Substitutions in a minibinder against an archaeal DUF47 family protein

The target was a DUF47 family protein from Hadesarchaea archaeon, or possibly one domain of it: MRMWKSKEKETLRLLGLHSEAMVAVVRKFEELLQALSSFEWEKACCLGREVTLLESQADERLEKFNRALARGAFLPAYRGDLARLGSQLDNVADVTEEVSRTILSRERTWRMVKRMGRKMERLREGMMKMGELATRCAEALSSSVQTLLSNMDLAEAQAKEVGRKEHESDLIEQGLIVYLYEKEKGLDPLTVIQLDQIIHGIGDISDQAEEASHLLLILIYGFRI

The starting design was a minibinder of 83 residues: ERMSSEERRRRREKLIRVYDRMMRRLVALLSGSSDEDAEDLEDAEDDDDDDEEDEEEIERYLSQFRSARSLRRLMNRIRKFLQ

Predicted starting complex, target first:
């Protein structure tokens, strides 16, 4: 069992708070996808503004973590990796806010999806599942960060769970892209292009969470001695 | 099935037109210039009114791209399906 110094505990606590803010952004985005699935455009717009606000709050928490790290918490050898982990957690929130803006940039896309009805059910259901998996990735990642102080074995298992959820999301993504370009035939090209952008954007959330989990695993392995 | 082949070709042609407009936008972003002159628009054949509305909407959609990097990523994905 590793004995943590006072500055190390506080710095990891601040990273945990940042990771919780990141999860809040991803969860709000999942709510936005739920509103879209019900074709509630005005509600989706409201949720999008909340995503943006929560992303700003995540930025503020990252700044507090970075200041604690700069004040000399941890040996210099760990500070670079911890700074990269903090930035990568923030990237999860950043790409989530970006795909939220992409969705809301063109209402006509969702009017076309609604008009197509049952033909678009697979796409809507796949996007919803990818959003759920993105939330599971963010939650597992945050749980791993917060568990570091008390149980590094559990933290490692939680970090590895991120990759399993990301893989599941990637399989769904591949199927939706094949459908969009090779089987679907009723959509105008801008709608196809924006749906491509949205599907990949949702997948990026899980991808960024997995990248963060890899950095976290490196740190866990280094702390274990 | 036979209609499917002609529909696939027509869809590909429309995507190529959008891709060409994306290239113009990418060049503008890389050079840092503002939008081109509106008077530079080529005349499109008027065999379909949807083409005129599509061009205007394409330009509006592409104006949202502020980064060459994000636009280039999208273009790379679309190019794979145009080959």
């Amino acid at each position: 069992m590793r004995m943590w110094k006072s500055k190390e505990k506080e710095t990891l606590r601040l990273l945990g708070l940042h990771s919780e803010a990141m999860v809040a952004v991803v969860r709000k985005f999942e709510e936005l996808l739920q509103a879209l699935s019900s074709f509630e455009w005005e509600k989706a717009c409201c949720l999008g503004r909340e995503v943006t606000l929560l992303e700003s709050q995540a930025d503020e928490r990252l700044e507090k973590f970075n200041r604690a790290l700069a004040r000399g918490a941890f040996l210099p050898a760990y500070r670079g990796d911890l700074a990269r982990l903090g930035s990568q957690l923030d990237n999860v929130a950043d790409v989530t806010e970006e795909v939220s803006r992409t969705i809301l940039s063109r209402e006509r896309t969702w009017r076309m999806v609604k008009r197509m009805g049952r033909k678009m059910e697979r796409l809507r259901e796949g996007m919803m599942k990818m959003g759920e998996l993105a939330t599971r990735c963010a939650e597992a990642l945050s749980s791993s960060v917060q568990t570091l102080l008390s149980n590094m074995d559990l933290a490692e298992a939680q970090a590895k769970e991120v990759g399993r959820k990301e893989h599941e999301s990637d399989l769904i993504e591949q199927g939706l892209i094949v459908y969009l370009y090779e089987k679907e035939k009723g959509l105008d090209p801008l709608t196809v292009i924006q749906l491509d952008q949205i599907i990949h954007g949702i997948g990026d959330i899980s991808d960024q969470a997995e990248e963060a989990s890899h950095l976290l695993l490196i740190l866990i392995y280094g702390f274990r001695i | 099935e036979r209609m499917s082949s002609e529909e696939r070709r027509r869809r590909r042609e429309k995507l190529i037109r959008v891709y060409d407009r994306m290239m113009r936008r990418l060049v503008a972003l890389l050079s840092g210039s503002s939008d081109e002159d509106a008077e530079d628009l080529e005349d499109a054949e008027d065999d379909d009114d949807d083409d005129e509305e599509d061009e205007e909407e394409i330009e509006r959609y592409l104006s949202q791209f502020r980064s060459a990097r994000s636009l280039r990523r999208l273009m790379n994905r679309i190019r794979k399906f145009l080959q």

The site on the target was mostly helical. One stretch ran from E98 to R108, and another from I177 to H200, interrupted by a loop containing L187 and D188. All structures and binding effects described here were computed, and none was measured. Each variant was compared with the template, meaning the best design up to that point. The first template was the starting design, which could not be placed reliably on the target.

E57->D, in helix 3 of the binder, was predicted to be beneficial. The complex now had a defined arrangement, in which D57 formed salt bridges with target R106 and R108 and lay against R108 and L190, despite the like charge of target D188 nearby. Aspartate is one methylene shorter than glutamate and may have presented its carboxylate to the arginines more favorably. This variant became the template.

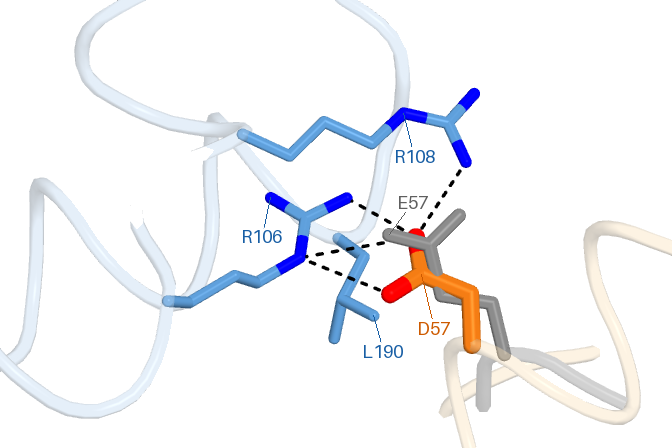
E57->D with target R106, R108 and L190, showing the old side chain in gray, the new one in orange and target residues in blue. Dashes in these pictures mark polar contacts in a single prediction; only those that persist from model to model count as bonds in the text.

M3->L, in the binder's N-terminal loop, was predicted to be neutral. Methionine had rested against target K185, and leucine touched both K185 and E182. Either nonpolar side chain can lie along the hydrocarbon portion of such charged residues, which may explain the tolerance. The template kept M3.

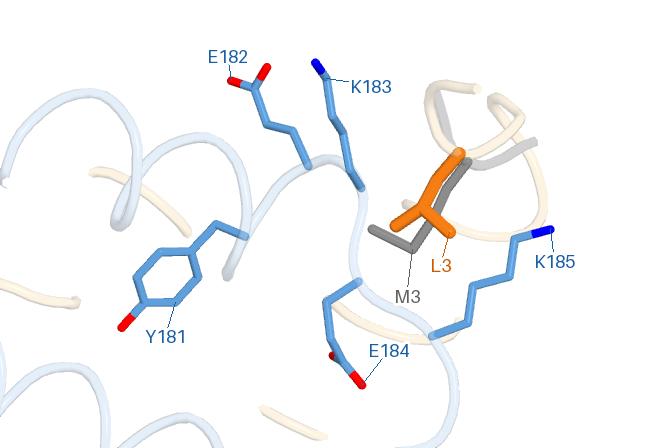
M3->L with target Y181 through K185.

With F65->Y, in the loop following binder helix 3, computed binding fell sharply. Phenylalanine had only grazed target Q197, yet adding a hydroxyl left the complex without a reliable model. So faint a contact does not explain the loss, and the substitution was dropped.

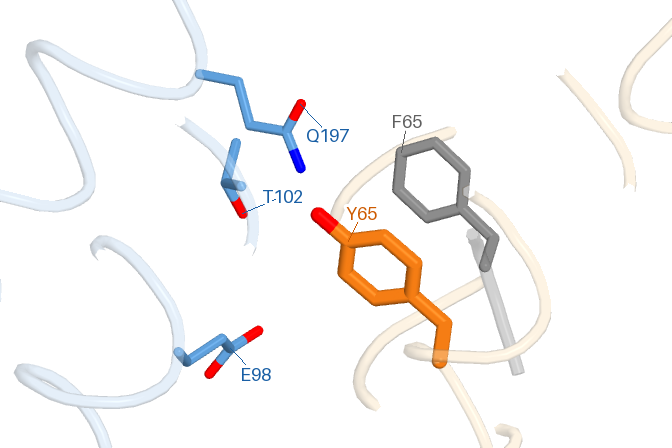
F65->Y overlaid on the template's pose, with target E98, T102 and Q197.

R66->K/I78->R had a strongly negative predicted effect. In the template, binder loop residue R66 sat near the like charge of target R101, and I78 in helix 4 lay against target I193. The variant had no dependable placement. Putting a charge against a hydrophobic residue is the more obvious suspect, but the two substitutions were not separated, and neither was kept.

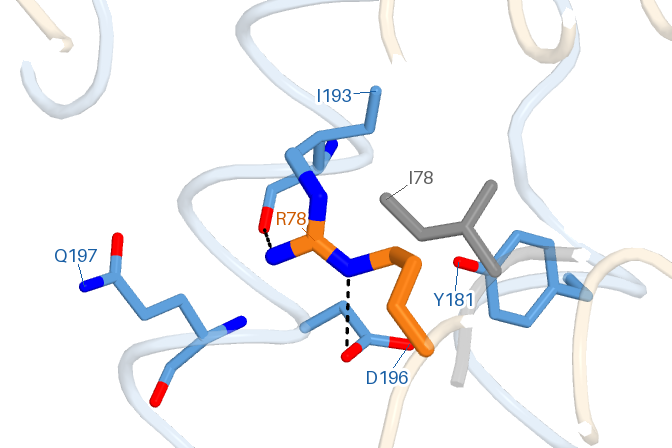
I78->R with target Y181, I193, D196 and Q197.

E7->D, in binder helix 1, left computed binding essentially unchanged. Glutamate had just reached target K185, while the shorter aspartate made no lasting contact with the target. Elsewhere, binder D57 was no longer close to target D188. The touch on K185 seemed dispensable, and the template stayed as it was.

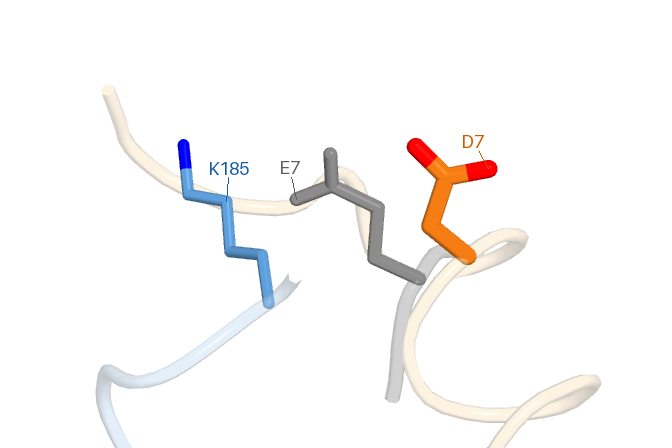
E7->D with target K185.

Reversing the charge at the same position, E7->K, was predicted to be deleterious. Lysine also found no stable partner, and D57 again lay away from target D188. This time, however, binder M3 lost its contact with target K185, and binder R11 lost its salt bridge to target E184. A positive charge near K185 may have unsettled this end of the binder in a way aspartate did not. E7 was retained.

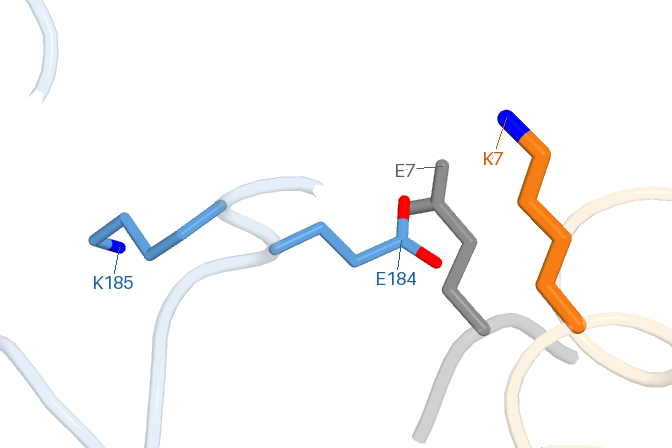
E7->K with target E184 and K185.

Computed binding dropped steeply with K14->T, also in helix 1. The lysine had lain against target P189, and without it the binder's position became uncertain. Threonine is too short to offer the same hydrocarbon surface, and its branching is less suited to a helix, so either property could have contributed. The template kept K14.

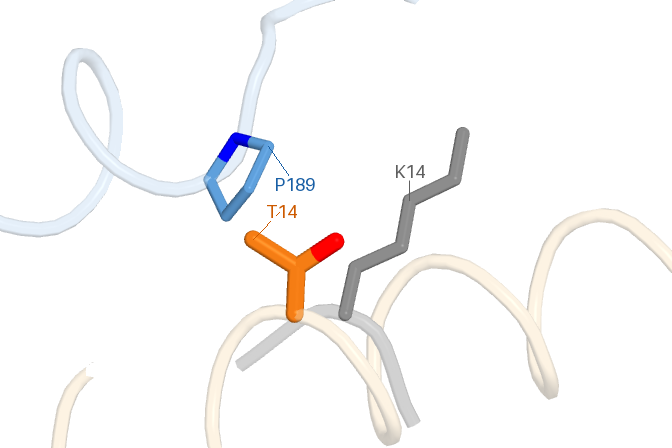
K14->T overlaid on the template's pose, with target P189.

The predicted effect of R11->W/L74->E was negative. Binder R11, in helix 1, had formed a salt bridge with target E184 and hydrogen bonds to the backbone of L180 and E184. Binder L74, in helix 4, had rested on target I193 and Q197. The variant yielded no trustworthy complex and was set aside. It removed a polar anchor and brought a charge toward hydrophobic surface at once, so this result alone could not assign the cause.

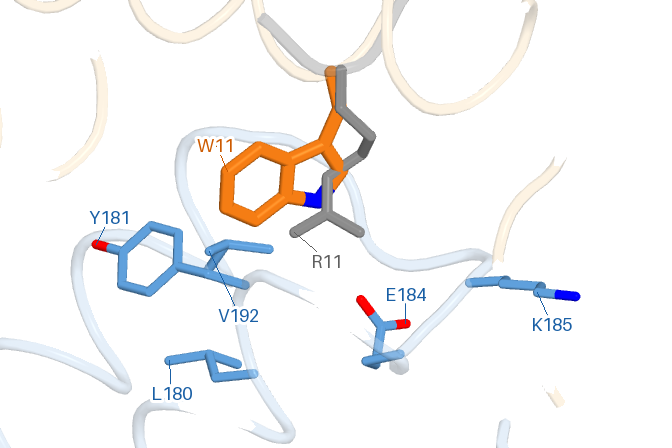
R11->W overlaid on the template's pose, with target L180, Y181, E184, K185 and V192.

E1->W/I58->A was predicted to be deleterious. At the binder's N-terminus, glutamate had brushed target E182 and K183, and tryptophan made no persistent contact. In helix 3, I58 had sat against target L190, which alanine scarcely reached. Reduced hydrophobic contact is a plausible cause, though its share cannot be isolated. Neither substitution was carried forward.

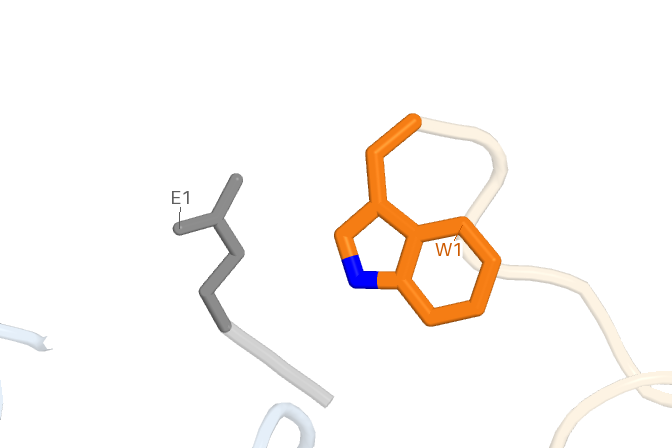
E1->W with the old binder overlaid on the new pose and no target residue near enough to draw.

Computed binding went up with L74->Q. Glutamine kept leucine's contact with target Q197 but gave up the one with I193, and the wider interface shifted. Binder R11 gained a hydrogen bond to the backbone of target L187 and a contact with P189, while binder K14 formed a salt bridge with target D188. Binder M3, V18 and I58 lost their contacts with target K185, I193 and L190, respectively. An uncharged amide is a natural neighbor for Q197, although the gain may have come from the overall repositioning. This variant became the template.

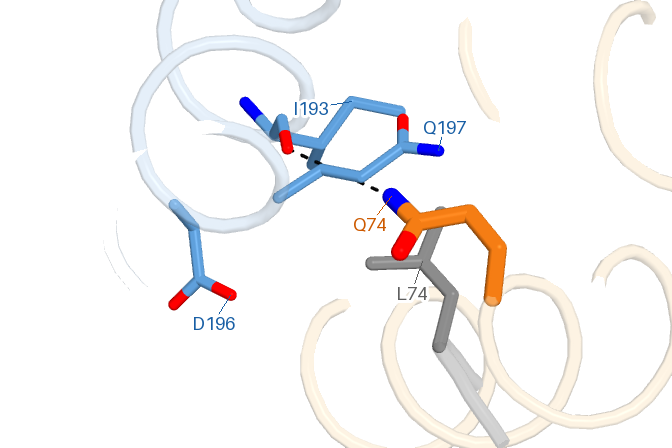
L74->Q with target I193, D196 and Q197.

R66->Y was predicted to be strongly deleterious. Binder R66 had lain against target R101 despite their shared charge, and with tyrosine the complex could no longer be modelled with confidence. Arginines can stack through their flat guanidinium groups, so the pairing may have been useful, or R66 may have supported its own loop. It was retained.

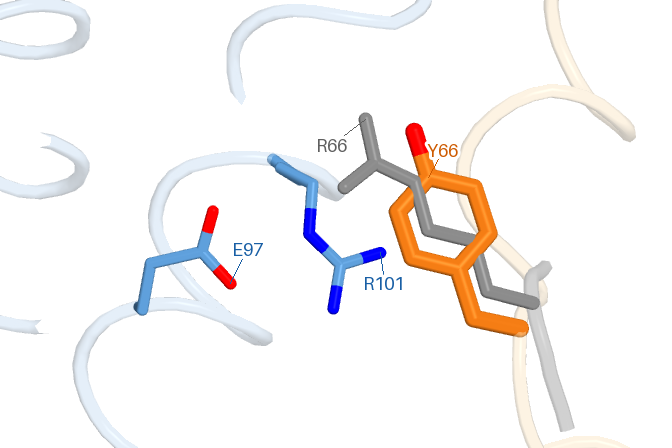
R66->Y with target E97 and R101.

F81->Y, near the end of binder helix 4, had a positive predicted effect. Tyrosine preserved the ring's contacts with target Y181 and I193 and added a hydrogen bond to E184. Elsewhere, binder R73 gained a salt bridge to target D204, binder R77 met target D196, and binder D57 settled against target R108. The hydroxyl appeared to suit a place where hydrophobic surface borders an acidic residue. Y81 entered the template.

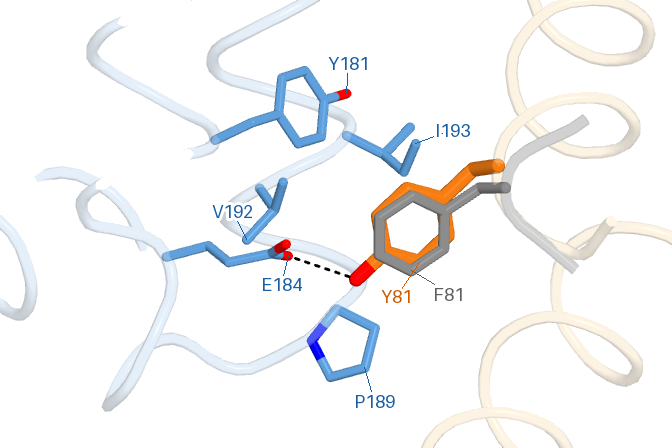
F81->Y with target Y181, E184, P189, V192 and I193.

R11->W/R73->K made no appreciable difference to computed binding. In this template, binder R11 simply rested on target P189, and tryptophan covered both P189 and D188. In helix 4, K73 maintained the salt bridge to target D204, and binder R69 gained one to target E98. Each replacement seemed able to do its predecessor's job. The result also cast suspicion on L74->E in the earlier pairing with R11->W, though the template had since changed. Neither substitution was adopted.

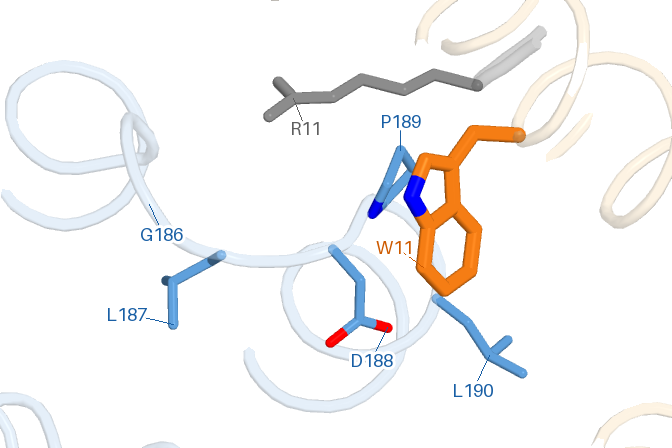
R11->W with target G186 through L190.

For F65->W, the predicted effect was strongly negative. Binder F65 still made only glancing contact with target Q197, and tryptophan, like tyrosine before it, left the binding arrangement unresolved. Both are larger than phenylalanine and carry a polar group, so this position may have had little room for either feature within the binder's own fold. F65 stayed.

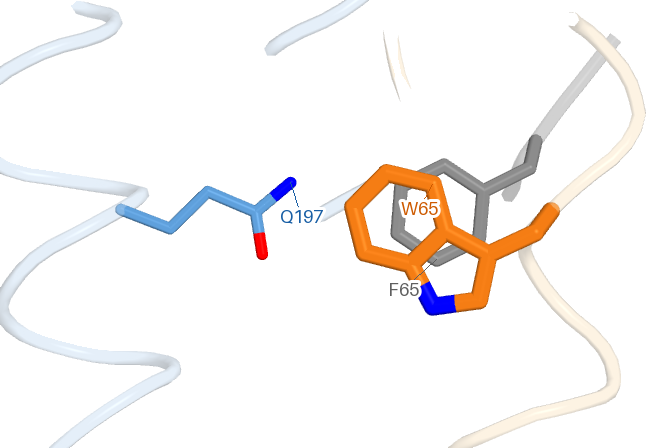
F65->W with target Q197.

I78->V was predicted to be neutral. Valine lay against target I193 as isoleucine had, and binder M3 and Y81 gained contacts with target E184. Together with the earlier variant containing arginine, this suggested that nonpolar character mattered more here than one methylene of length. The template kept I78.

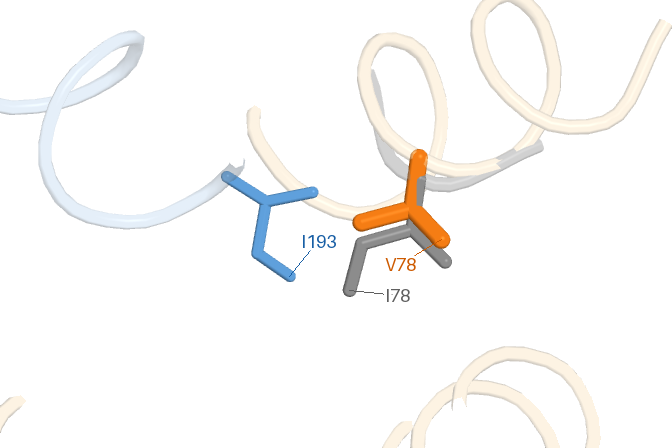
I78->V with target I193.

Q74->E sent computed binding far down. Binder Q74 had both touched and hydrogen bonded to target Q197, whereas the glutamate variant had no credible placement. Glutamate is nearly the same shape, and leucine had supported a defined complex without any hydrogen bond, so charge was the likelier problem. A carboxylate would be costly to bury near target I193 and might be repelled by D196. Q74 was retained.

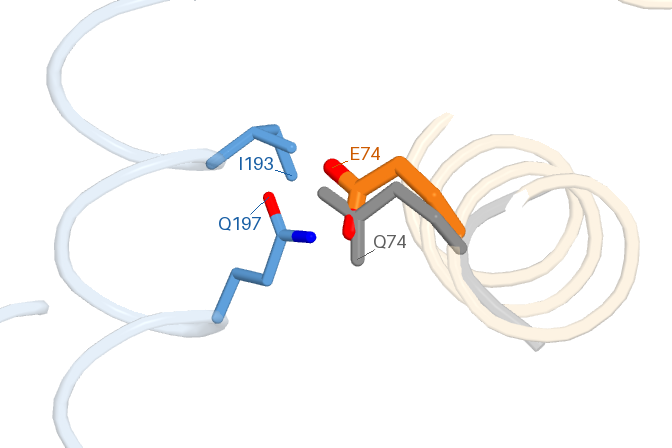
Q74->E overlaid on the template's pose, with target I193 and Q197.

L15->K, in binder helix 1, was predicted to be highly deleterious. Leucine had covered target P189 and I193, and with lysine no convincing complex emerged. These nonpolar residues offer nothing to compensate an ammonium group for the water it would lose on binding, which probably accounts for the result. The substitution was discarded.

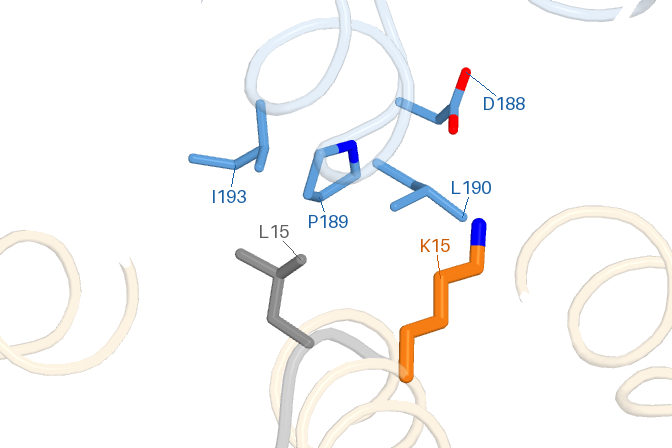
L15->K overlaid on the template's pose, with target D188, P189, L190 and I193.

L15->V/Y81->I was predicted to be beneficial. V15 kept the contact with target I193 but let go of P189. I81 only skimmed target Y181 and D196, giving up tyrosine's contact with I193 and its hydrogen bond to E184. Meanwhile, binder R11 gained a hydrogen bond to the E184 backbone, binder R73 switched its salt bridge from target D204 to E98, and binder K14 moved away from the like charges of target R106 and R108. Smaller nonpolar side chains may have let the binder settle differently, but neither substitution can be credited alone. Both were carried forward.

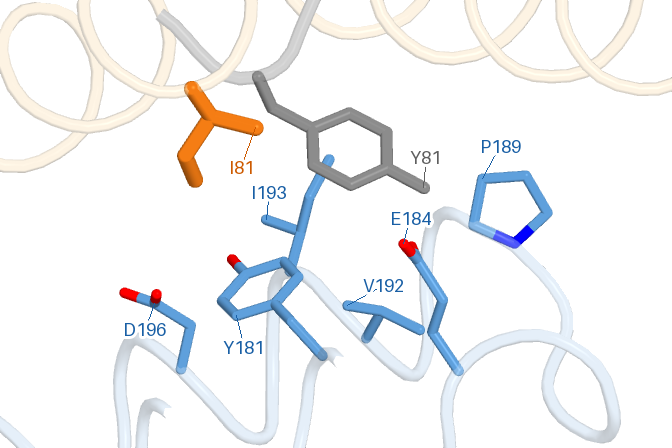
Y81->I with target Y181, E184, P189, V192, I193 and D196.

That variant was the best design overall. It differed from the start by L15->V/E57->D/L74->Q/F81->I, had a confidently modelled interface, and was predicted to bind far better.

Its sequence was: ERMSSEERRRRREKVIRVYDRMMRRLVALLSGSSDEDAEDLEDAEDDDDDDEEDEEDIERYLSQFRSARSLRRQMNRIRKILQ

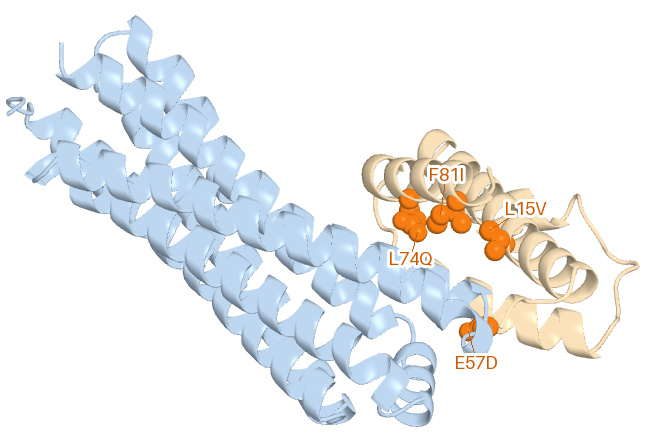
The final complex, with the target in pale blue, the binder in pale orange and side chains that differ from the start as orange spheres.

For this target, the predictions favored nonpolar cover over P189, L190 and I193. Binder V15 and I78 met I193, V18 and Y61 met L190, and the long side chains of R11 and K14 lay against P189. Extra bulk was not required, since valine served at position 15 and was tolerated at 78. Position 81 accepted tyrosine or, alongside V15, isoleucine, so its hydrogen bond was not essential.

Around that center, the predictions favored matched polar groups: aspartate at binder position 57 for target R106 and R108, and uncharged glutamine at 74 beside target Q197, which also hydrogen bonded to binder Y61 and Q64. Binder R11, R73 and R77 paired with target E184, E98 and D196, respectively, although R11->W/R73->K was tolerated. The computed results argued against charge at binder positions 15 and 74, and probably 78, and against lysine at 7 or threonine at 14. They also favored leaving F65 and R66 in place, even though their contacts with the target looked unpromising.